User: The target is the YopX protein domain-containing protein from Clostridium.

Target sequence: MISFKTMWEDVSGLITREEIDDIEIIEKYKDGFVVRHSEGNCFVNKNDFIDVWCNILYFKEMPKNQIFNGPRESFKYVYAVMKNLPYIKDNAEVIRLVE

Starting binder sequence: MTDAARSFNALMGIYRQDPGHPRRFFEVALDVFTDLAGELPEPSADIDRAIQELSDAIDRGDSVAEQLAKLRKLYRLVNRAQ

Computed backbone of the complex, before any changes:
């Protein structure tokens, strides 16, 4: 099982290497990052990744409608980052863990 | 909030959403907390024992209430150590 710590370190690497095209990350912190938004910048918390990650570990996938219609606006930014991880496969309906 | 507390809350939300697969749930929950325990700076005999107790309860097929009690114990120990 890929640990959350390993996944979070991989996210940090993606941000540092500028490998995330769909969103504009303007600042990076140890426990999150800031995304540019027209109505005010959004802080995306490490804890938002924990929520999505636990779902992916349990269900092996997470429906995109659960992300975009979910209770937190930050989940769409979590998705925009996570789809770039080598162990995440992104298709039209879900993101899923590749074994 | 600690990684342990967030993980526990997320897992409990998953169980409320999908209560029909308790063995799968507790196996994933055990894996999550075993990883969190492995990231702690020092080993803990109490945490190792709590991991083994939950693992054994899963293997025996103990009741959901018994497995949940063991998961909560493991969570509290890991959370306190973070």
């Amino acid at each position: 099982m890929i640990s959350f710590k390993t996944m979070w370190e991989d996210v940090s690497g993606l941000i540092t290497r500028e490998e995330i095209d769909d969103i504009e990350i303007i600042e990076k912190y140890k426990d999150g990052f800031v995304v540019r938004h027209s109505e005010g910048n959004c802080f995306v918390n490490k804890n938002d990744f924990i929520d999505v990650w636990c779902n992916i570990l349990y269900f092996k996938e997470m429906p995109k409608n659960q992300i975009f219609n979910g209770p937190r606006e930050s989940f769409k930014y979590v998705y925009a980052v996570m789809k770039n991880l080598p162990y995440i496969k992104d298709n039209a309906e879900v993101i899923r863990l590749v074994e | 909030m600690t990684d342990a507390a967030r993980s526990f809350n997320a897992l409990m939300g998953i169980y409320r959403q999908d209560p029909g697969h308790p063995r799968r749930f507790f196996e994933v929950a055990l894996d999550v907390f075993t990883d969190l325990a492995g990231e702690l700076p020092e080993p803990s005999a109490d945490i190792d024992r709590a991991i083994q107790e939950l693992s054994d309860a899963i293997d025996r097929g103990d009741s959901v209430a018994e497995q949940l009690a063991k998961l909560r114990k493991l969570y509290r120990l890991v959370n306190r150590a973070q």

Model: Every structure and binding outcome here comes from computation rather than experiment.

User: Would R6Q hurt how this binder sticks to the target?

Model: No, it is predicted to help, and it is kept. In the binder's first helix, Gln6 trades arginine's salt bridges with target Asp48 and Asp51 for a hydrogen bond to Asp51. Removing a positive charge near target Arg72 may outweigh that loss in this pose.

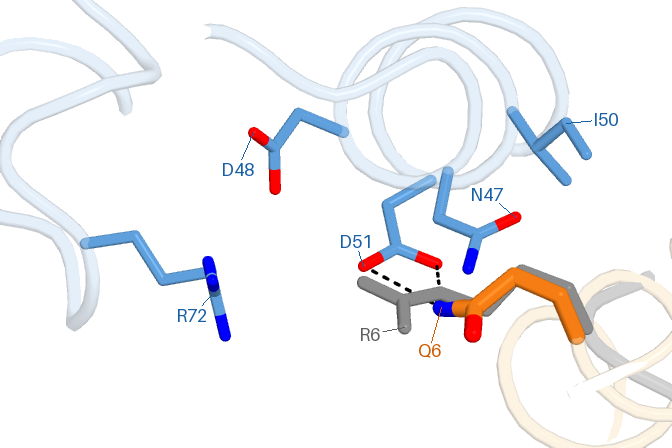
R6Q near target Asp48, Asp51 and Arg72, with the old side chain gray, the new one orange and target residues blue. Throughout, dashed lines are the polar contacts of just the one model drawn; the text follows the consensus of the predictions, so the two can differ.

User: True or false: with D31G+V32A, the binder no longer binds as well as the best design so far.

Model: True, predicted binding is far weaker. In the second helix, Gly31 keeps little of aspartate's contact with target Met1, and Ala32 loses valine's faint contacts with Met1 and Leu57. The smaller side chains may leave this patch underpacked.

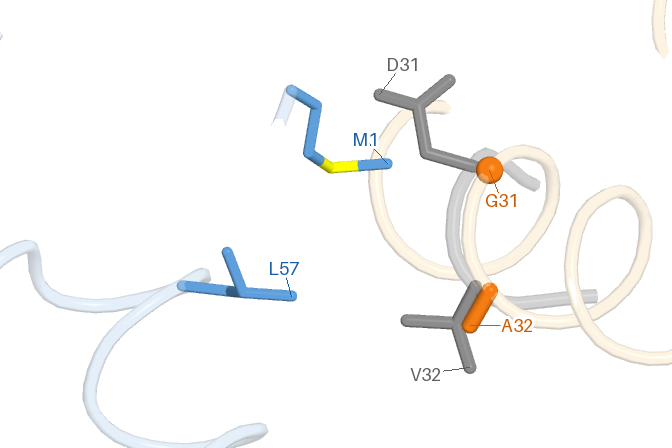
D31G+V32A beside target Met1 and Leu57.

User: If we introduce S7T+D31N, should we expect improvement?

Model: No, expect a decline. Binder position 7 still only grazes target Ile50 and Cys54, and position 31 still meets Met1. Binder Val28 loses contact with target Leu57, but the mutated residues' own contacts explain little.

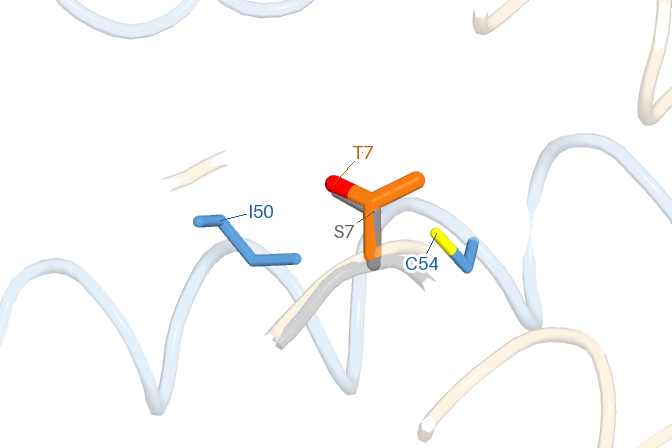
S7T beside target Ile50 and Cys54.

User: With E39Y, would the binder hold on more firmly?

Model: No, less firmly, by prediction. In the second helix, Tyr39 rests against target Lys5 as glutamate does and adds a hydrogen bond to Ser3. Losing a negative charge near lysine may cost more than that bond provides.

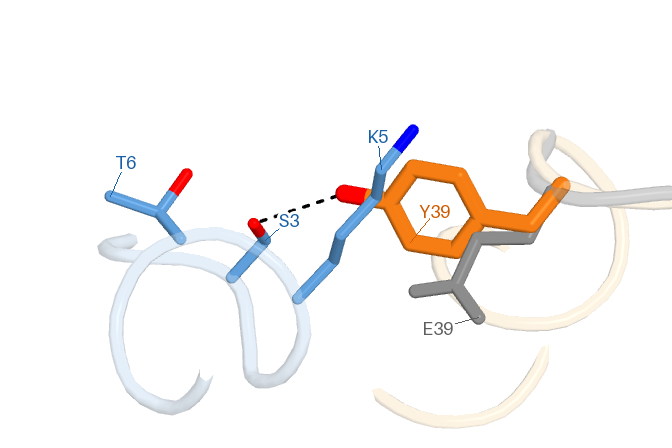
E39Y near target Ser3 and Lys5.

User: True or false: relative to the best design so far, H21N would favor binding.

Model: False; predicted binding is about the same, so His21 stays. Either residue in this binder loop only brushes target Tyr58.

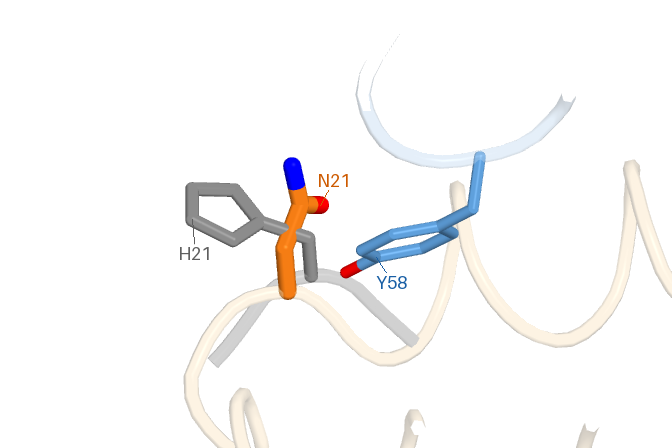
H21N beside target Tyr58.

User: Rate D18F: helps, hurts, or neutral?

Model: It is predicted to hurt. In the same loop, Phe18 still touches target Phe59 but gives up aspartate's hydrogen bond and packing with Tyr58, while binder Gln17 loses Phe59. An extra ring apparently cannot replace those contacts.

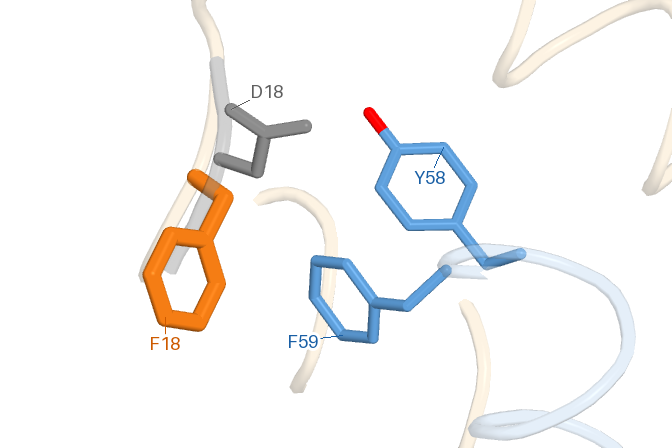
D18F beside target Tyr58 and Phe59.

User: Would S7E+Q17Y hurt binding?

Model: Yes, it is predicted to hurt badly. Beforehand, binder Ser7 skims target Ile50 and Cys54, and binder Gln17 lies against Phe59. The variant cannot be placed reliably on the target, so there are no new contacts to interpret.

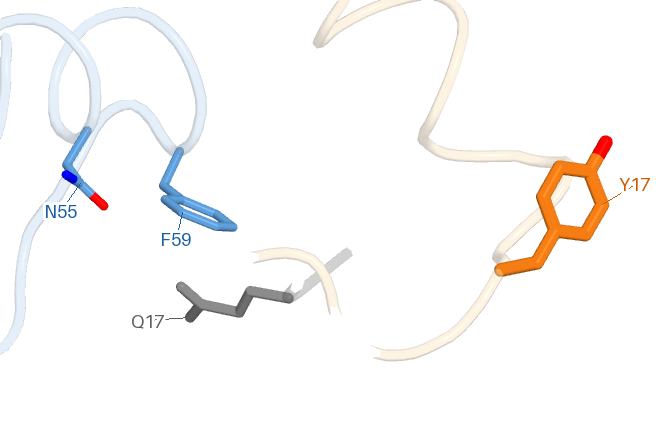
Q17Y, laid onto the earlier design's pose, near target Asn55 and Phe59.

User: True or false: with D3E+V28I, the binder no longer binds as well.

Model: False; predicted binding is far better, and both mutations join R6Q. Binder Ile28 keeps valine's contacts with target Leu57 and Tyr58 and also reaches Cys54, plausibly filling this hydrophobic patch better. Binder position 3 exchanges a salt bridge with target Lys46 for contact with Asn47.

The pose also shifts: binder Ser7 hydrogen-bonds to target Asn47 and binder Tyr15 meets Tyr58, while binder Gln6 loses its bond to Asp51. Neither mutation can take sole credit.

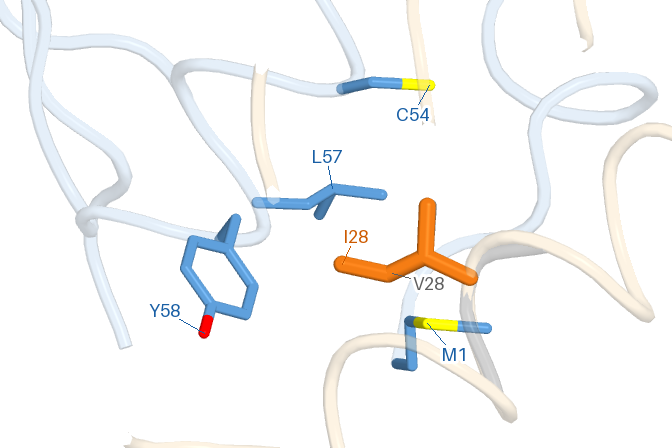
V28I, with the old binder laid onto the new pose, near target Cys54, Leu57 and Tyr58.

User: Should we expect Q17I+F25I to improve the binder?

Model: No, expect a large decline. Binder Ile17 loses most of glutamine's contact with target Phe59. Binder Ile25 still meets target Tyr58, but binder Tyr15 and the His21 backbone lose their interactions with it, suggesting a poorer fit around these target rings.

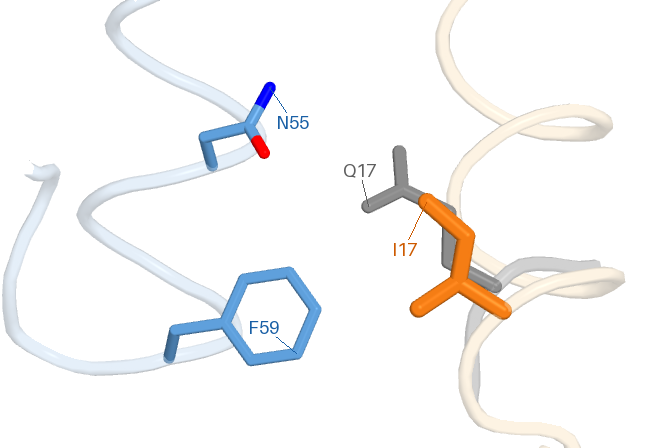
Q17I near target Asn55 and Phe59.

User: Would Q6R make the binder hold on more firmly?

Model: No, about as firmly in the predictions, so it is not kept. Binder Arg6 replaces contact with target Asn47 by a salt bridge to Asp48, but sits against positively charged Arg72. Attraction and repulsion may cancel.

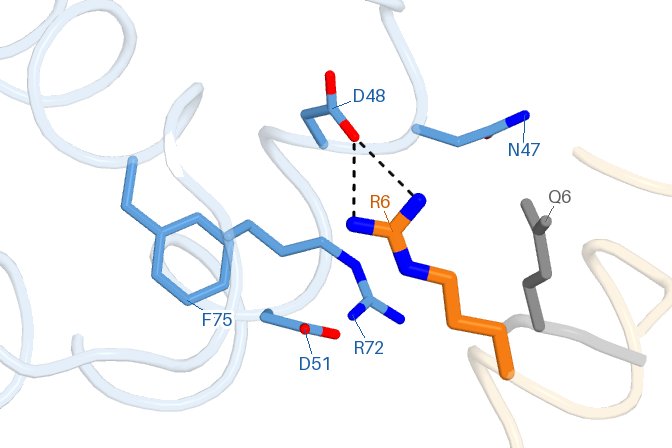
Q6R near target Asn47, Asp48 and Arg72.

User: True or false: Q6R+D35Y would favor binding.

Model: True, by prediction, and both are carried forward. In the second helix, Tyr35 replaces aspartate's salt bridge to target Lys46 with a hydrogen bond, and extends its packing from Phe4 to Lys5 and Lys46. Binder Arg6 pairs with target Asp48 and Asp51. Since Q6R alone is neutral, the broad tyrosine ring probably drives the gain, though the two may cooperate.

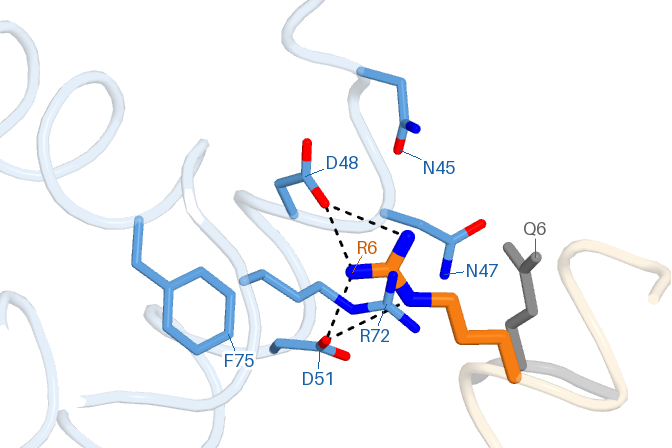
Q6R near target Asp48, Asp51 and Arg72.

User: Rate E3R+I14L: helps, hurts, or neutral?

Model: Neutral in the predictions, so neither is kept. Binder Arg3 trades the salt bridge with target Lys46 for hydrogen bonds to Asn45 and Asn47. Binder Leu14, like isoleucine, covers target Cys54, Asn55, Tyr58 and Phe59.

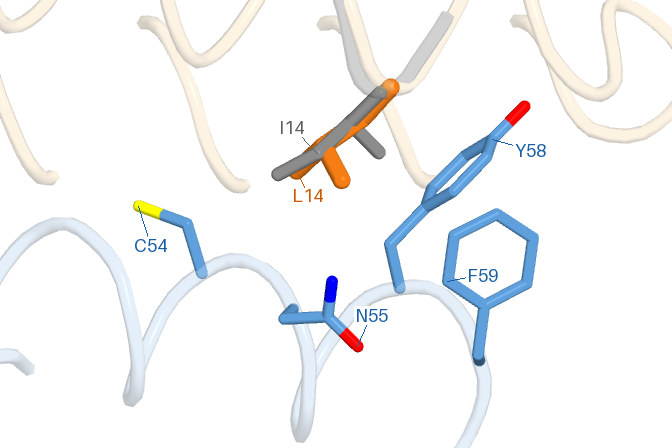
I14L beside target Cys54, Asn55, Tyr58 and Phe59.

User: Would A10H hurt how the binder sticks?

Model: No, little effect is predicted, and Ala10 stays. Alanine scarcely reaches target Asp51, whereas histidine hydrogen-bonds to its backbone and to Asn55. Such bonds may only repay the cost of taking polar groups away from water.

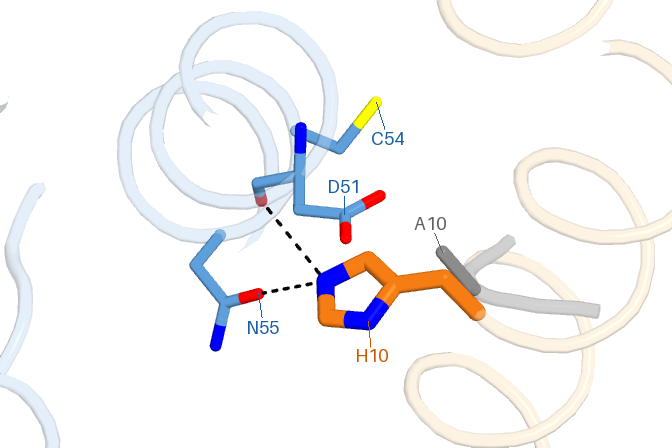
A10H near target Asp51 and Asn55.

User: True or false: with F25V+E39R, the binder falls behind the best design so far.

Model: True, it is predicted to bind far less well. Binder Glu39 forms salt bridges with target Lys30 and Lys46. Arginine pairs with the target's Asp31 instead, but puts positive charge beside Lys30. Binder Val25 still touches target Tyr58, while binder Tyr15 and His21 stop packing there. Either mutation could contribute.

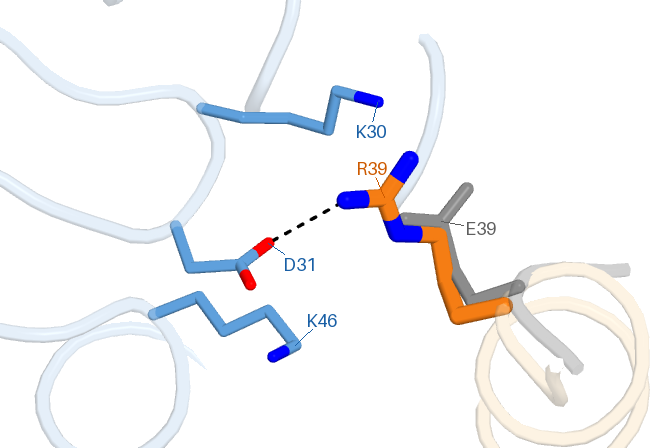
E39R near target Lys30, Asp31 and Lys46.

User: If we introduce Y15F+D31L, should the binder improve?

Model: No, a decline is expected. Binder Phe15 keeps little of tyrosine's contact with target Tyr58. Binder Leu31 still meets target Met1 and Ser3, but its nonpolar side chain cannot make aspartate's hydrogen bond to the Phe4 backbone. Both losses may matter.

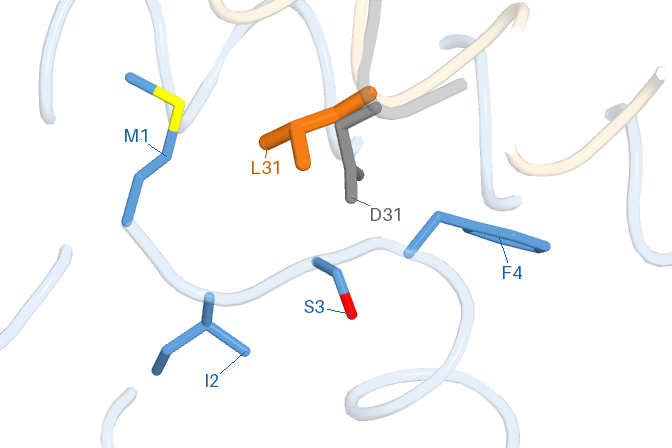
D31L near target Met1, Ser3 and Phe4.

User: With S7N+G20L, would the binder grip more firmly?

Model: No, the predicted grip is about the same, so neither is kept. Binder Asn7 preserves serine's hydrogen bond to target Asn47 and adds contact with Ile50, while the Leu20 backbone in the binder's loop bonds to target Tyr58. Binder Arg6 loses its salt bridge to Asp48, perhaps offsetting these additions.

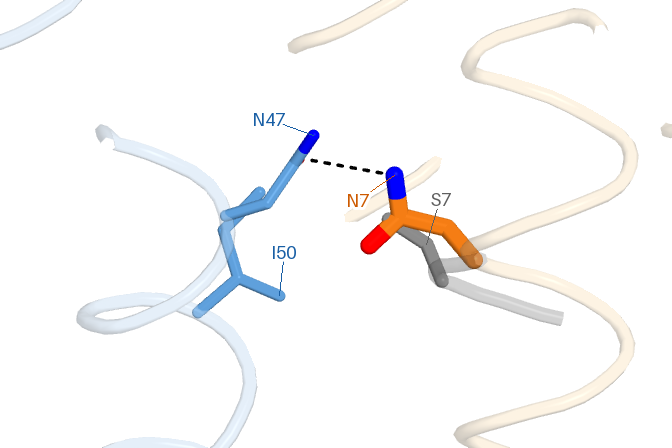
S7N beside target Asn47 and Ile50.

User: True or false: A10R would favor binding.

Model: False; predicted binding is essentially unaffected, so alanine stays. Binder Arg10 reaches further, lying against target Asp51 and bonding to its backbone without forming a salt bridge. As with histidine, extra contact brings no evident benefit.

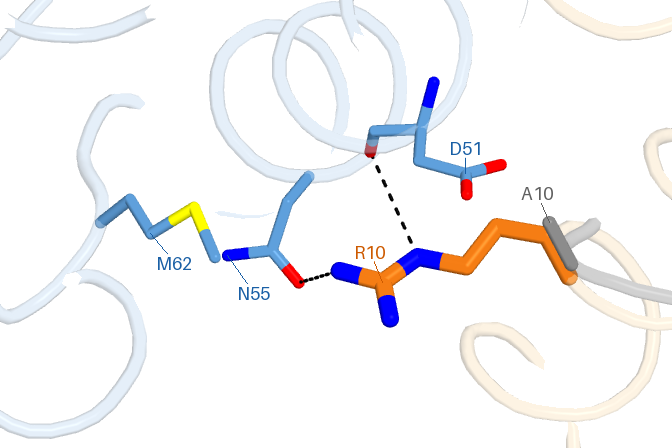
A10R near target Asp51 and Asn55.

User: Rate F25Y+Y35I: helps, hurts, or neutral?

Model: It hurts greatly, by prediction. Binder Ile35 retains target Phe4 but loses tyrosine's contacts with Lys5 and Lys46, including the hydrogen bond. Binder Tyr25 meets target Tyr58 as phenylalanine does. The losses at position 35 are a plausible cause, but neither mutation is tested alone.

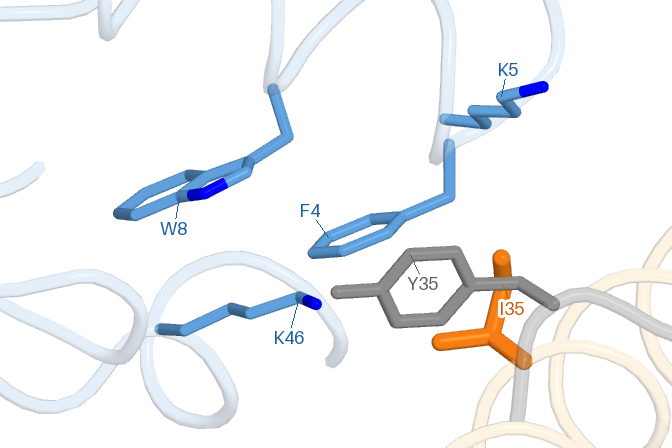
Y35I near target Phe4, Lys5 and Lys46.

User: Which design is best overall?

Model: The one carrying D3E+V28I+D35Y, with position 6 back to its original arginine. It is predicted to bind far better than the start, with a confidently modelled interface.

Final binder sequence: MTEAARSFNALMGIYRQDPGHPRRFFEIALDVFTYLAGELPEPSADIDRAIQELSDAIDRGDSVAEQLAKLRKLYRLVNRAQ

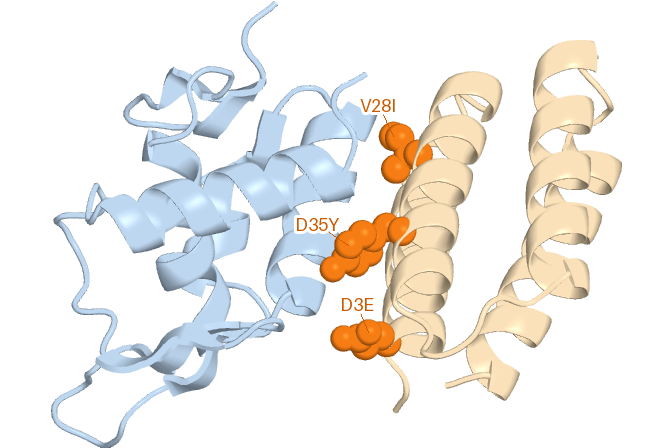
The final complex, with the target pale blue, the binder pale orange and side chains that differ from the start as orange spheres.

User: What does this target want from a binder?

Model: The predictions favor hydrophobic cover over target Cys54, Leu57, Tyr58 and Phe59: isoleucine or leucine at binder position 14, isoleucine at 28, and Tyr15 and Phe25 against Tyr58. They also favor binder Tyr35 across target Phe4, Lys5 and Lys46, binder Asp31 bonding to the Phe4 backbone, and an acidic residue at 39 facing target Lys30 and Lys46. Binder positions 3, 6, 7 and 10 tolerate some polar alternatives, although added hydrogen bonds do not guarantee a gain.

The predictions disfavor phenylalanine at binder position 18 and losing the negative charge at 39. Replacing binder Gln17, Phe25, Asp31 or Tyr35 also looks risky, though that evidence comes only from paired mutations.